An isoleucine sits between two nearby cysteines in a loop of the target, an archaeal DUF1858 domain-containing protein. That loop and the neighboring helices form the site for an 86-residue minibinder.

Target sequence: MKTEKKNKNNITKEITFTELMKKHSNAANILFESGLHCIGCGMAMYETLEQGCMAHGMNMKQINELIKKLNKGK

Starting binder sequence: SNLSEEEFMREADRFFERYLPGAPPEMLRLARRFFRVLRRNEHLSREEMFRRFRRRFEREMSEDELIVNFAWALTIFQRLLRELRQ

Backbone model:
């Protein structure tokens, strides 16, 4: 049985990289392991997670999986 | 101790070339400056490393930029250290 939790799950595809790094101490590692491993991503720090992921060729399924990892590894 | 600072930076350059082949030269120059600060302070806690990082760069970038750049730089720096041990 799978239920969505609303409490304390704040990471969505609309979060900016700046806010993500502030909220999630391990976010850079999770992003790196998912293929977002360039300093160029840091230059786009005010872009949303979705924007950065799409710029790296990720589709929505891959983006949703990354978001799940970020919310679990918080 | 194991590598001189110059030797370490040479390894970092090889690492950047492998993983960031299209990066603009100014981004690479900045990355090198970040790695030098991290190497000189690698014995400190993460929070103390950030305070030293902030002190060095606060006149060049905003607080948000410091946070994001430190997170990326530290992550990549630690990966290089891991590769050098193997």
């Amino acid at each position: 049985m799978k239920t969505e939790k609303k409490n304390k799950n704040n990471i969505t595809k609309e979060i900016t990289f700046t806010e993500l790094m502030k909220k999630h101490s391990n976010a850079a590692n999770i992003l790196f392991e998912s293929g977002l491993h360039c300093i160029g991503c840091g230059m786009a720090m005010y872009e949303t997670l979705e924007q950065g992921c799409m710029a790296h060729g990720m589709n929505m399924k891959q983006i949703n999986e990354l978001i799940k990892k970020l919310n679990k590894g918080k | 101790s194991n590598l001189s600072e110059e030797e370490f930076m040479r390894e970092a350059d090889r690492f950047f070339e492998r993983y960031l082949p299209g990066a603009p030269p100014e981004m690479l120059r900045l990355a090198r400056r970040f790695f030098r600060v991290l190497r000189r302070n690698e014995h400190l806690s993460r929070e103390e490393m950030f305070r030293r990082f902030r002190r060095r760069f606060e006149r060049e970038m905003s607080e948000d930029e410091l946070i994001v750049n430190f997170a990326w730089a530290l992550t990549i720096f630690q990966r290089l250290l891991r590769e050098l041990r193997q």

All structures and outcomes here are computed predictions, untested by experiment. Mutations are always in the binder, and each variant is built on and compared with the baseline, the best design so far.

Problem: In binder helix 4, Asp64 touches target Thr18 and forms a salt bridge with target Lys22, while Thr75 rests on target Ala28 and Asn29. What follows from Asp64 to His with Thr75 to Tyr?

Solution: A large predicted loss, with no reliable placement of the binder. The lost charge pairing or the added bulk could be responsible.

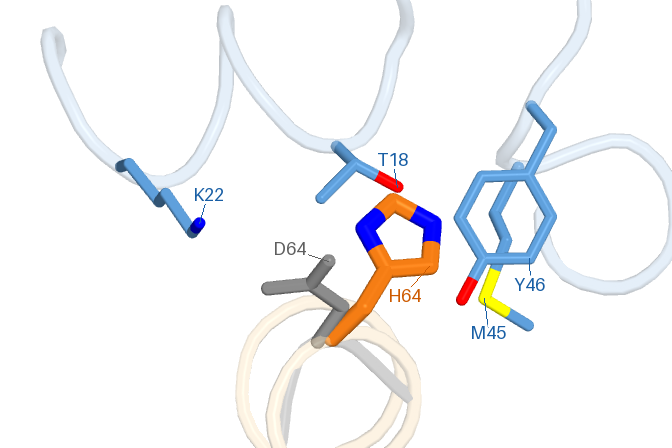
Asp64 to His overlaid on the baseline pose, with the old side chain gray, the new one orange, and target residues, including Thr18 and Lys22, blue. Only one of the repeated predictions is pictured each time, with dashes for its possible hydrogen bonds; the discussion ignores those that don't recur across predictions.

Problem: Also in helix 4, Glu65 contacts target Met45, and Ile76 meets the target's loop isoleucine, Ile39. How does Glu65 to Phe with Ile76 to Lys fare?

Solution: It is predicted to bind far worse, and its pose is uncertain. Lysine's charge may suit the nonpolar Ile39 poorly, though neither mutation is isolated.

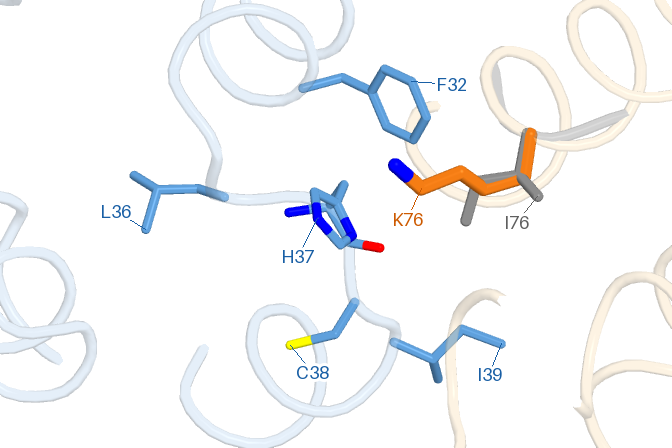
Ile76 to Lys on the baseline pose, near target Phe32 and Ile39.

Problem: Helix 4's Val68 nestles among target Thr18, Met21 and Met45, while Arg79 lies against target Phe32 and pairs with target Glu33. What about Val68 to Ser with Arg79 to Glu?

Solution: A much weaker binder is expected, and no dependable pose emerges. Serine may give up hydrophobic packing, and glutamate may repel target Glu33.

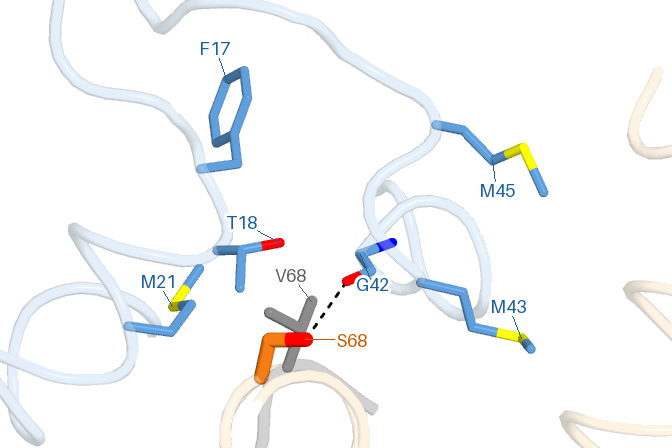
Val68 to Ser among target Thr18, Met21 and Met45.

Problem: What does Val68 to Glu do alone, facing the same threonine and methionines?

Solution: The predicted loss is large, and the contacts cannot be trusted. Burying a charge among mostly nonpolar groups is the likely cost.

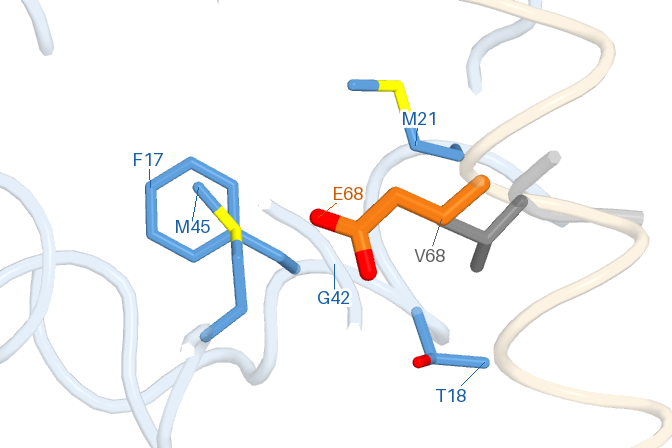
Val68 to Glu beside target Thr18, Met21 and Met45.

Problem: Asp64 and Arg79 form salt bridges with target Lys22 and Glu33, respectively. What happens with Asp64 to Leu and Arg79 to Leu?

Solution: Predicted binding is far worse, without a convincing pose. Leucine can keep neither bridge, which may matter, but the two effects cannot be separated.

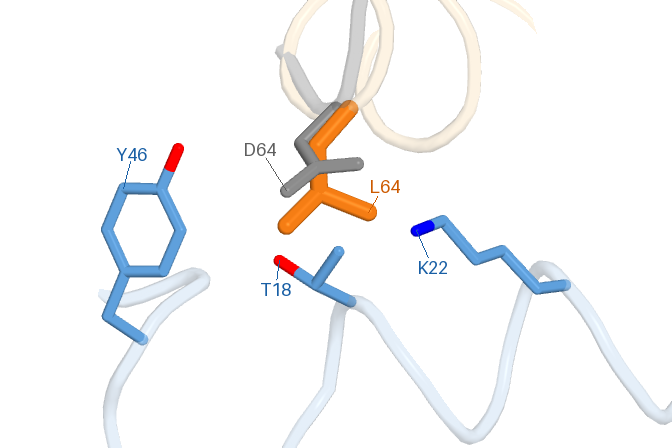
Asp64 to Leu on the baseline pose, near target Thr18 and Lys22.

Problem: Met27, in binder helix 2, touches target Gly40, and Asp64 meets target Thr18 and Lys22. How does Met27 to Trp with Asp64 to Phe compare?

Solution: This is another large predicted loss with no clear pose, so the starting design remains the baseline. Either ring might crowd the interface.

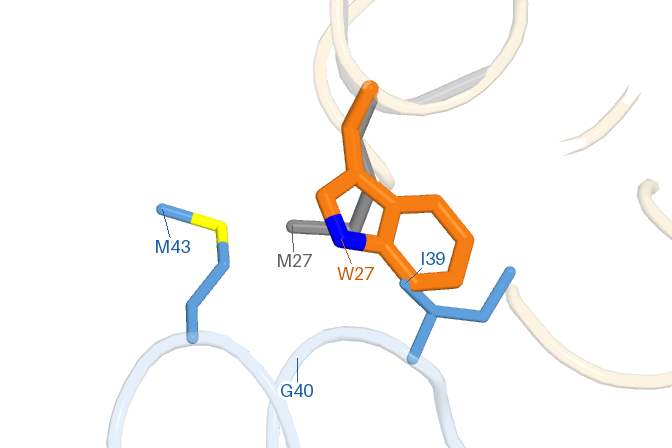
Met27 to Trp on the baseline pose, near target Ile39, Gly40 and Met43.

Problem: Midway along helix 4, Ala71 touches target Met21, and Trp72 spans target Met21, Leu31, Leu36 and His37. What comes of Ala71 to Gln with Trp72 to Met?

Solution: A predicted gain, and both mutations enter the baseline. Gln71 keeps the contact with target Met21 and hydrogen-bonds to its backbone, while Met72 meets target Met21, Ala28 and Cys38. Elsewhere, binder Leu20 reaches target His37, and binder Glu65 and Val68 leave target Met45. The hydrogen bond, methionine's flexibility or both may improve the fit.

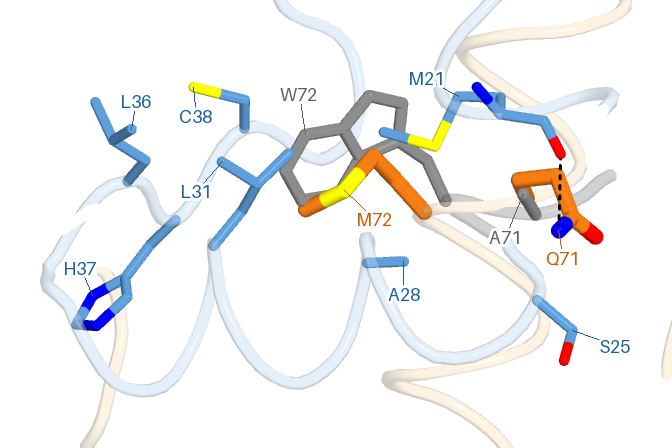
Trp72 to Met and Ala71 to Gln, with target Met21, Ala28 and Cys38.

Problem: Thr75 still rests on target Ala28 and Asn29. What does Thr75 to Tyr do by itself?

Solution: The variant is expected to be a weaker binder, and its placement is unreliable. Tyrosine is probably too large so close to the target helix.

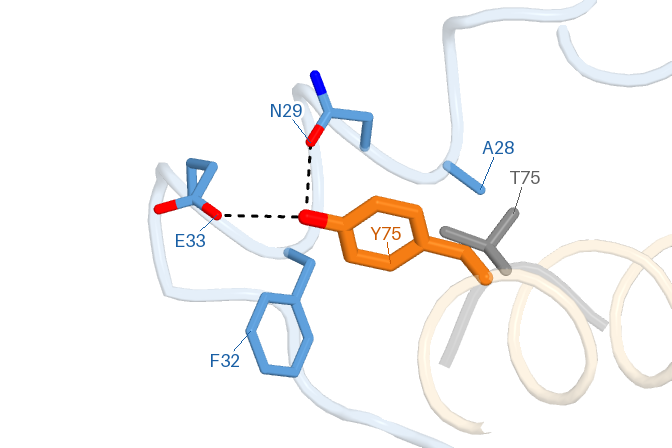
Thr75 to Tyr opposite target Ala28, Asn29 and Phe32.

Problem: Leu30, in helix 2, lies against target Gly40. What is the effect of Leu30 to Glu?

Solution: Predicted binding is essentially unchanged, and the baseline stays. Glu30 only grazes target Gly40, while binder Met72 picks up target Ile39. Position 30 seems peripheral enough to tolerate a charge.

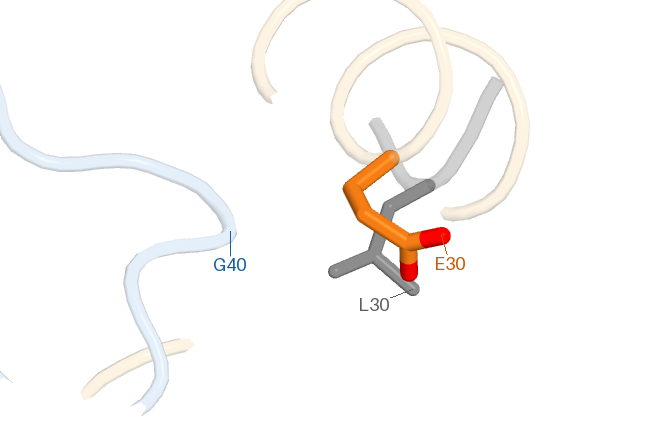
Leu30 to Glu beside target Gly40.

Problem: Helix 2's Phe34 contacts target Ile39, and Val68 now touches target Met21 and Ala44. How does Phe34 to Tyr with Val68 to Leu fare?

Solution: It is predicted to bind far worse, with no trustworthy pose. A buried hydroxyl at position 34 or extra bulk at 68 could explain this.

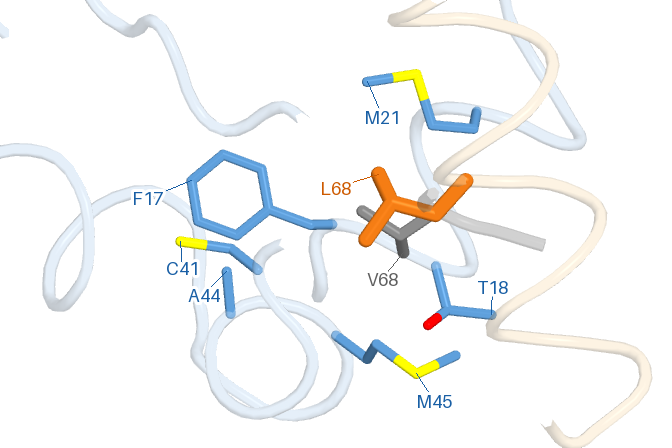
Val68 to Leu among target Phe17, Met21 and Ala44.

Problem: Thr75 to Val swaps a hydroxyl for a methyl beside target Ala28 and Asn29. What results?

Solution: Expected binding holds level, and the mutation is not kept. Val75 retains both contacts and adds target Phe32. The residues are similar in size, so the hydroxyl appears dispensable.

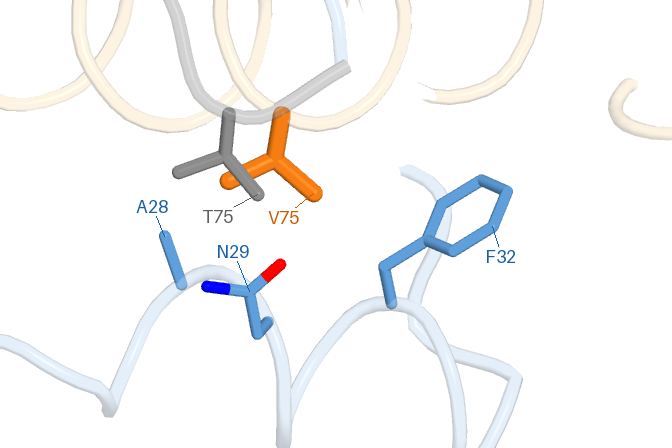
Thr75 to Val with target Ala28, Asn29 and Phe32.

Problem: Phe34 leans on target Ile39, while helix 4's Asn69 just brushes target Gly40. What about Phe34 to Tyr with Asn69 to Leu?

Solution: A large predicted loss leaves the pose unresolved. Both variants containing Tyr34 fare badly, which casts suspicion on its hydroxyl without isolating it.

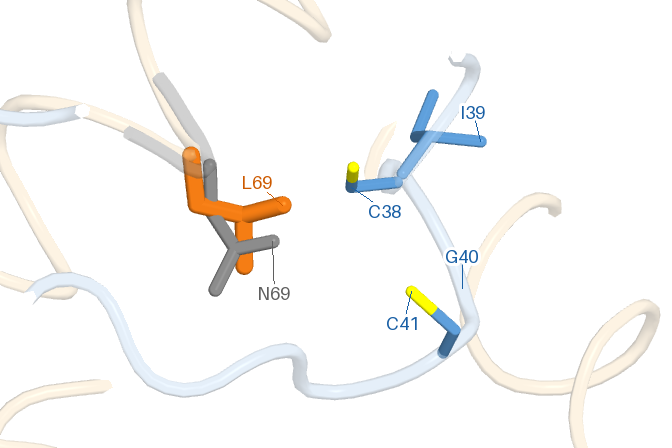
Asn69 to Leu near target Ile39, Gly40 and Cys41.

Problem: Ile76 touches target Phe32 and Ile39. What does Ile76 to His do?

Solution: This variant is predicted to bind better and becomes the baseline. His76 keeps both partners and adds target His37 and Cys38, while binder Thr75 gains target Phe32. A flat ring with polar nitrogens plausibly suits both the aromatic neighbor and the loop's backbone.

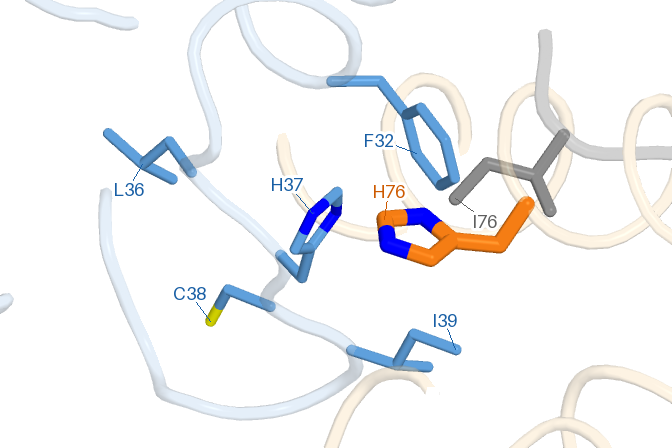
Ile76 to His with target Phe32, His37, Cys38 and Ile39.

Problem: In this baseline, Val68 sits against target Thr18 and Ala44. How does Val68 to Lys compare?

Solution: A much weaker binder is expected, with no credible pose. Together with the glutamate variant, this suggests that the spot tolerates neither charge.

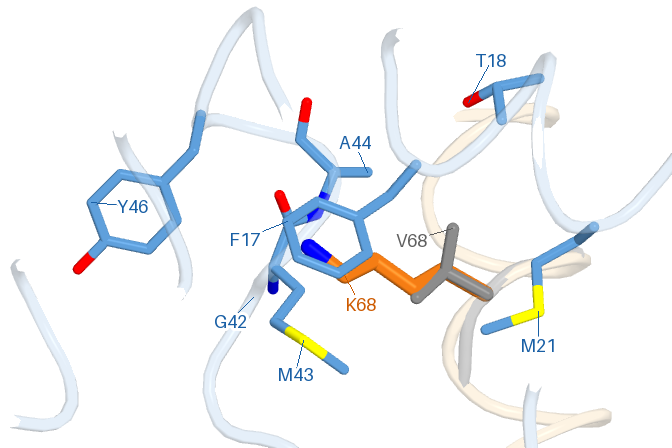
Val68 to Lys on the baseline pose, near target Phe17, Thr18 and Ala44.

Problem: Leu20, in a binder loop, contacts target His37 and Ile39, and Val68 meets target Thr18 and Ala44. What follows from Leu20 to Ser with Val68 to Leu?

Solution: The result is a predicted loss, so neither is kept. Ser20 trades its packing for a hydrogen bond to the backbone of target His37, and Leu68 fits against target Phe17, Met21 and Ala44. Reduced cover over target Ile39 may be the cost, though Leu68 could contribute.

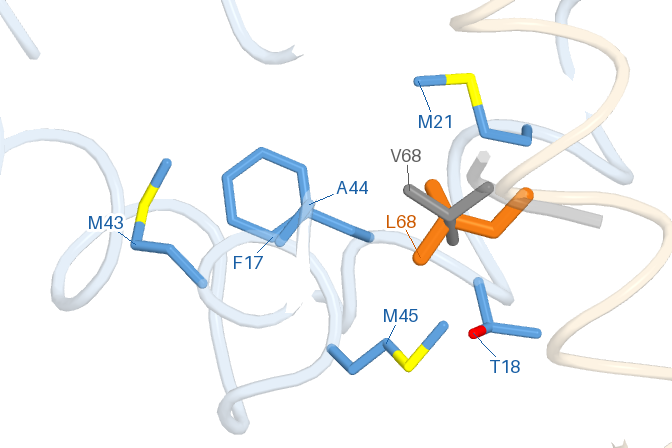
Val68 to Leu beside target Phe17, Met21 and Ala44.

Problem: Thr75 now touches target Ala28, Asn29 and Phe32. What comes of Thr75 to Ala?

Solution: It is expected to be a stronger binder, and Ala75 joins the baseline. Alanine keeps target Ala28 and Asn29 but gives up Phe32. Since valine is neutral and tyrosine unfavorable, a smaller residue probably lets the helices settle together more easily.

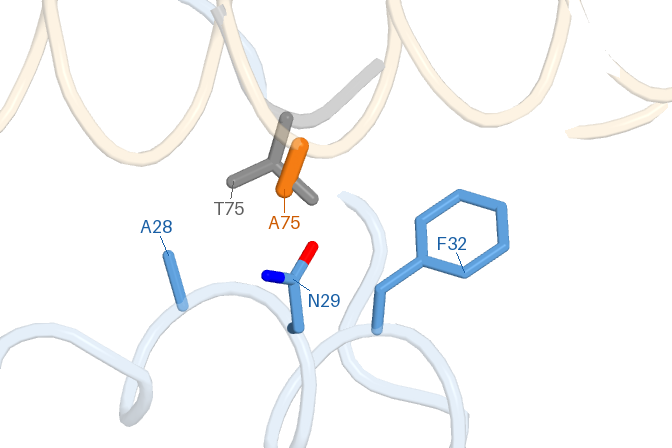
Thr75 to Ala facing target Ala28, Asn29 and Phe32.

Problem: Arg79 now contacts only target Phe32. What is the effect of Arg79 to Phe?

Solution: Predicted binding is about the same, so Arg79 stays. Phe79 also rests on target Phe32, and binder Val68 regains target Met21. Either side chain apparently covers the ring adequately.

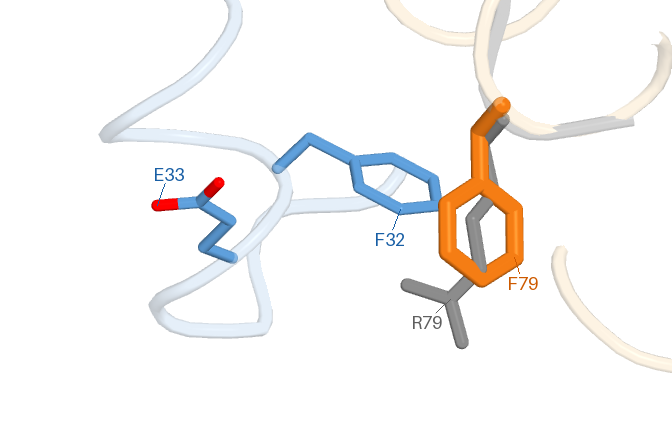
Arg79 to Phe near target Phe32 and Glu33.

The best design overall carries Ala71 to Gln, Trp72 to Met, Thr75 to Ala and Ile76 to His, and is predicted to bind far better than the start.

Final binder sequence: SNLSEEEFMREADRFFERYLPGAPPEMLRLARRFFRVLRRNEHLSREEMFRRFRRRFEREMSEDELIVNFQMALAHFQRLLRELRQ

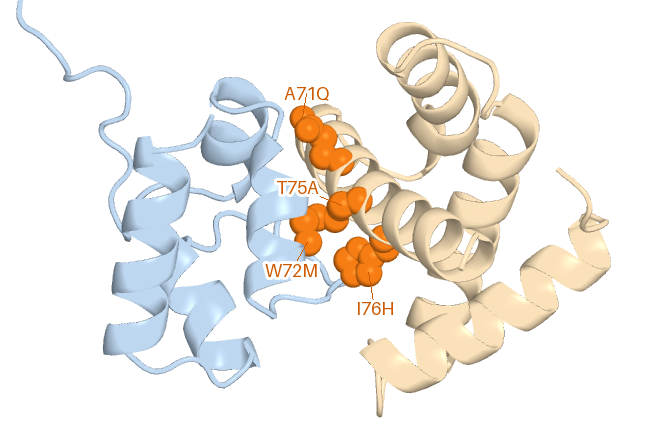
The whole final complex, with the target pale blue, the binder pale orange, and side chains that differ from the start as orange spheres.

The predictions favor an interface carried by binder helix 4. Position 68 suits a compact nonpolar residue, with valine finally contacting target Phe17, Thr18, Met43 and Ala44. Gln71 and Met72 are favored as a pair around target Met21. Position 75 does best with a small side chain opposite target Ala28 and Asn29. Position 76 suits histidine, which reaches from target Phe32 to Ile39 and, in the final model, hydrogen-bonds to the backbone of target Cys38. Outside helix 4, binder Phe16, Leu20, Ala31, Phe34 and Phe35 give target Ile39 a hydrophobic cradle. Binder positions 30 and 79 allow some latitude.

The clearest things to avoid, by these predictions, are a charge at binder position 68 and a bulky ring at 75. Replacing binder Asp64 or adding polar groups to the cradle also looks risky, although that evidence comes only from paired mutations.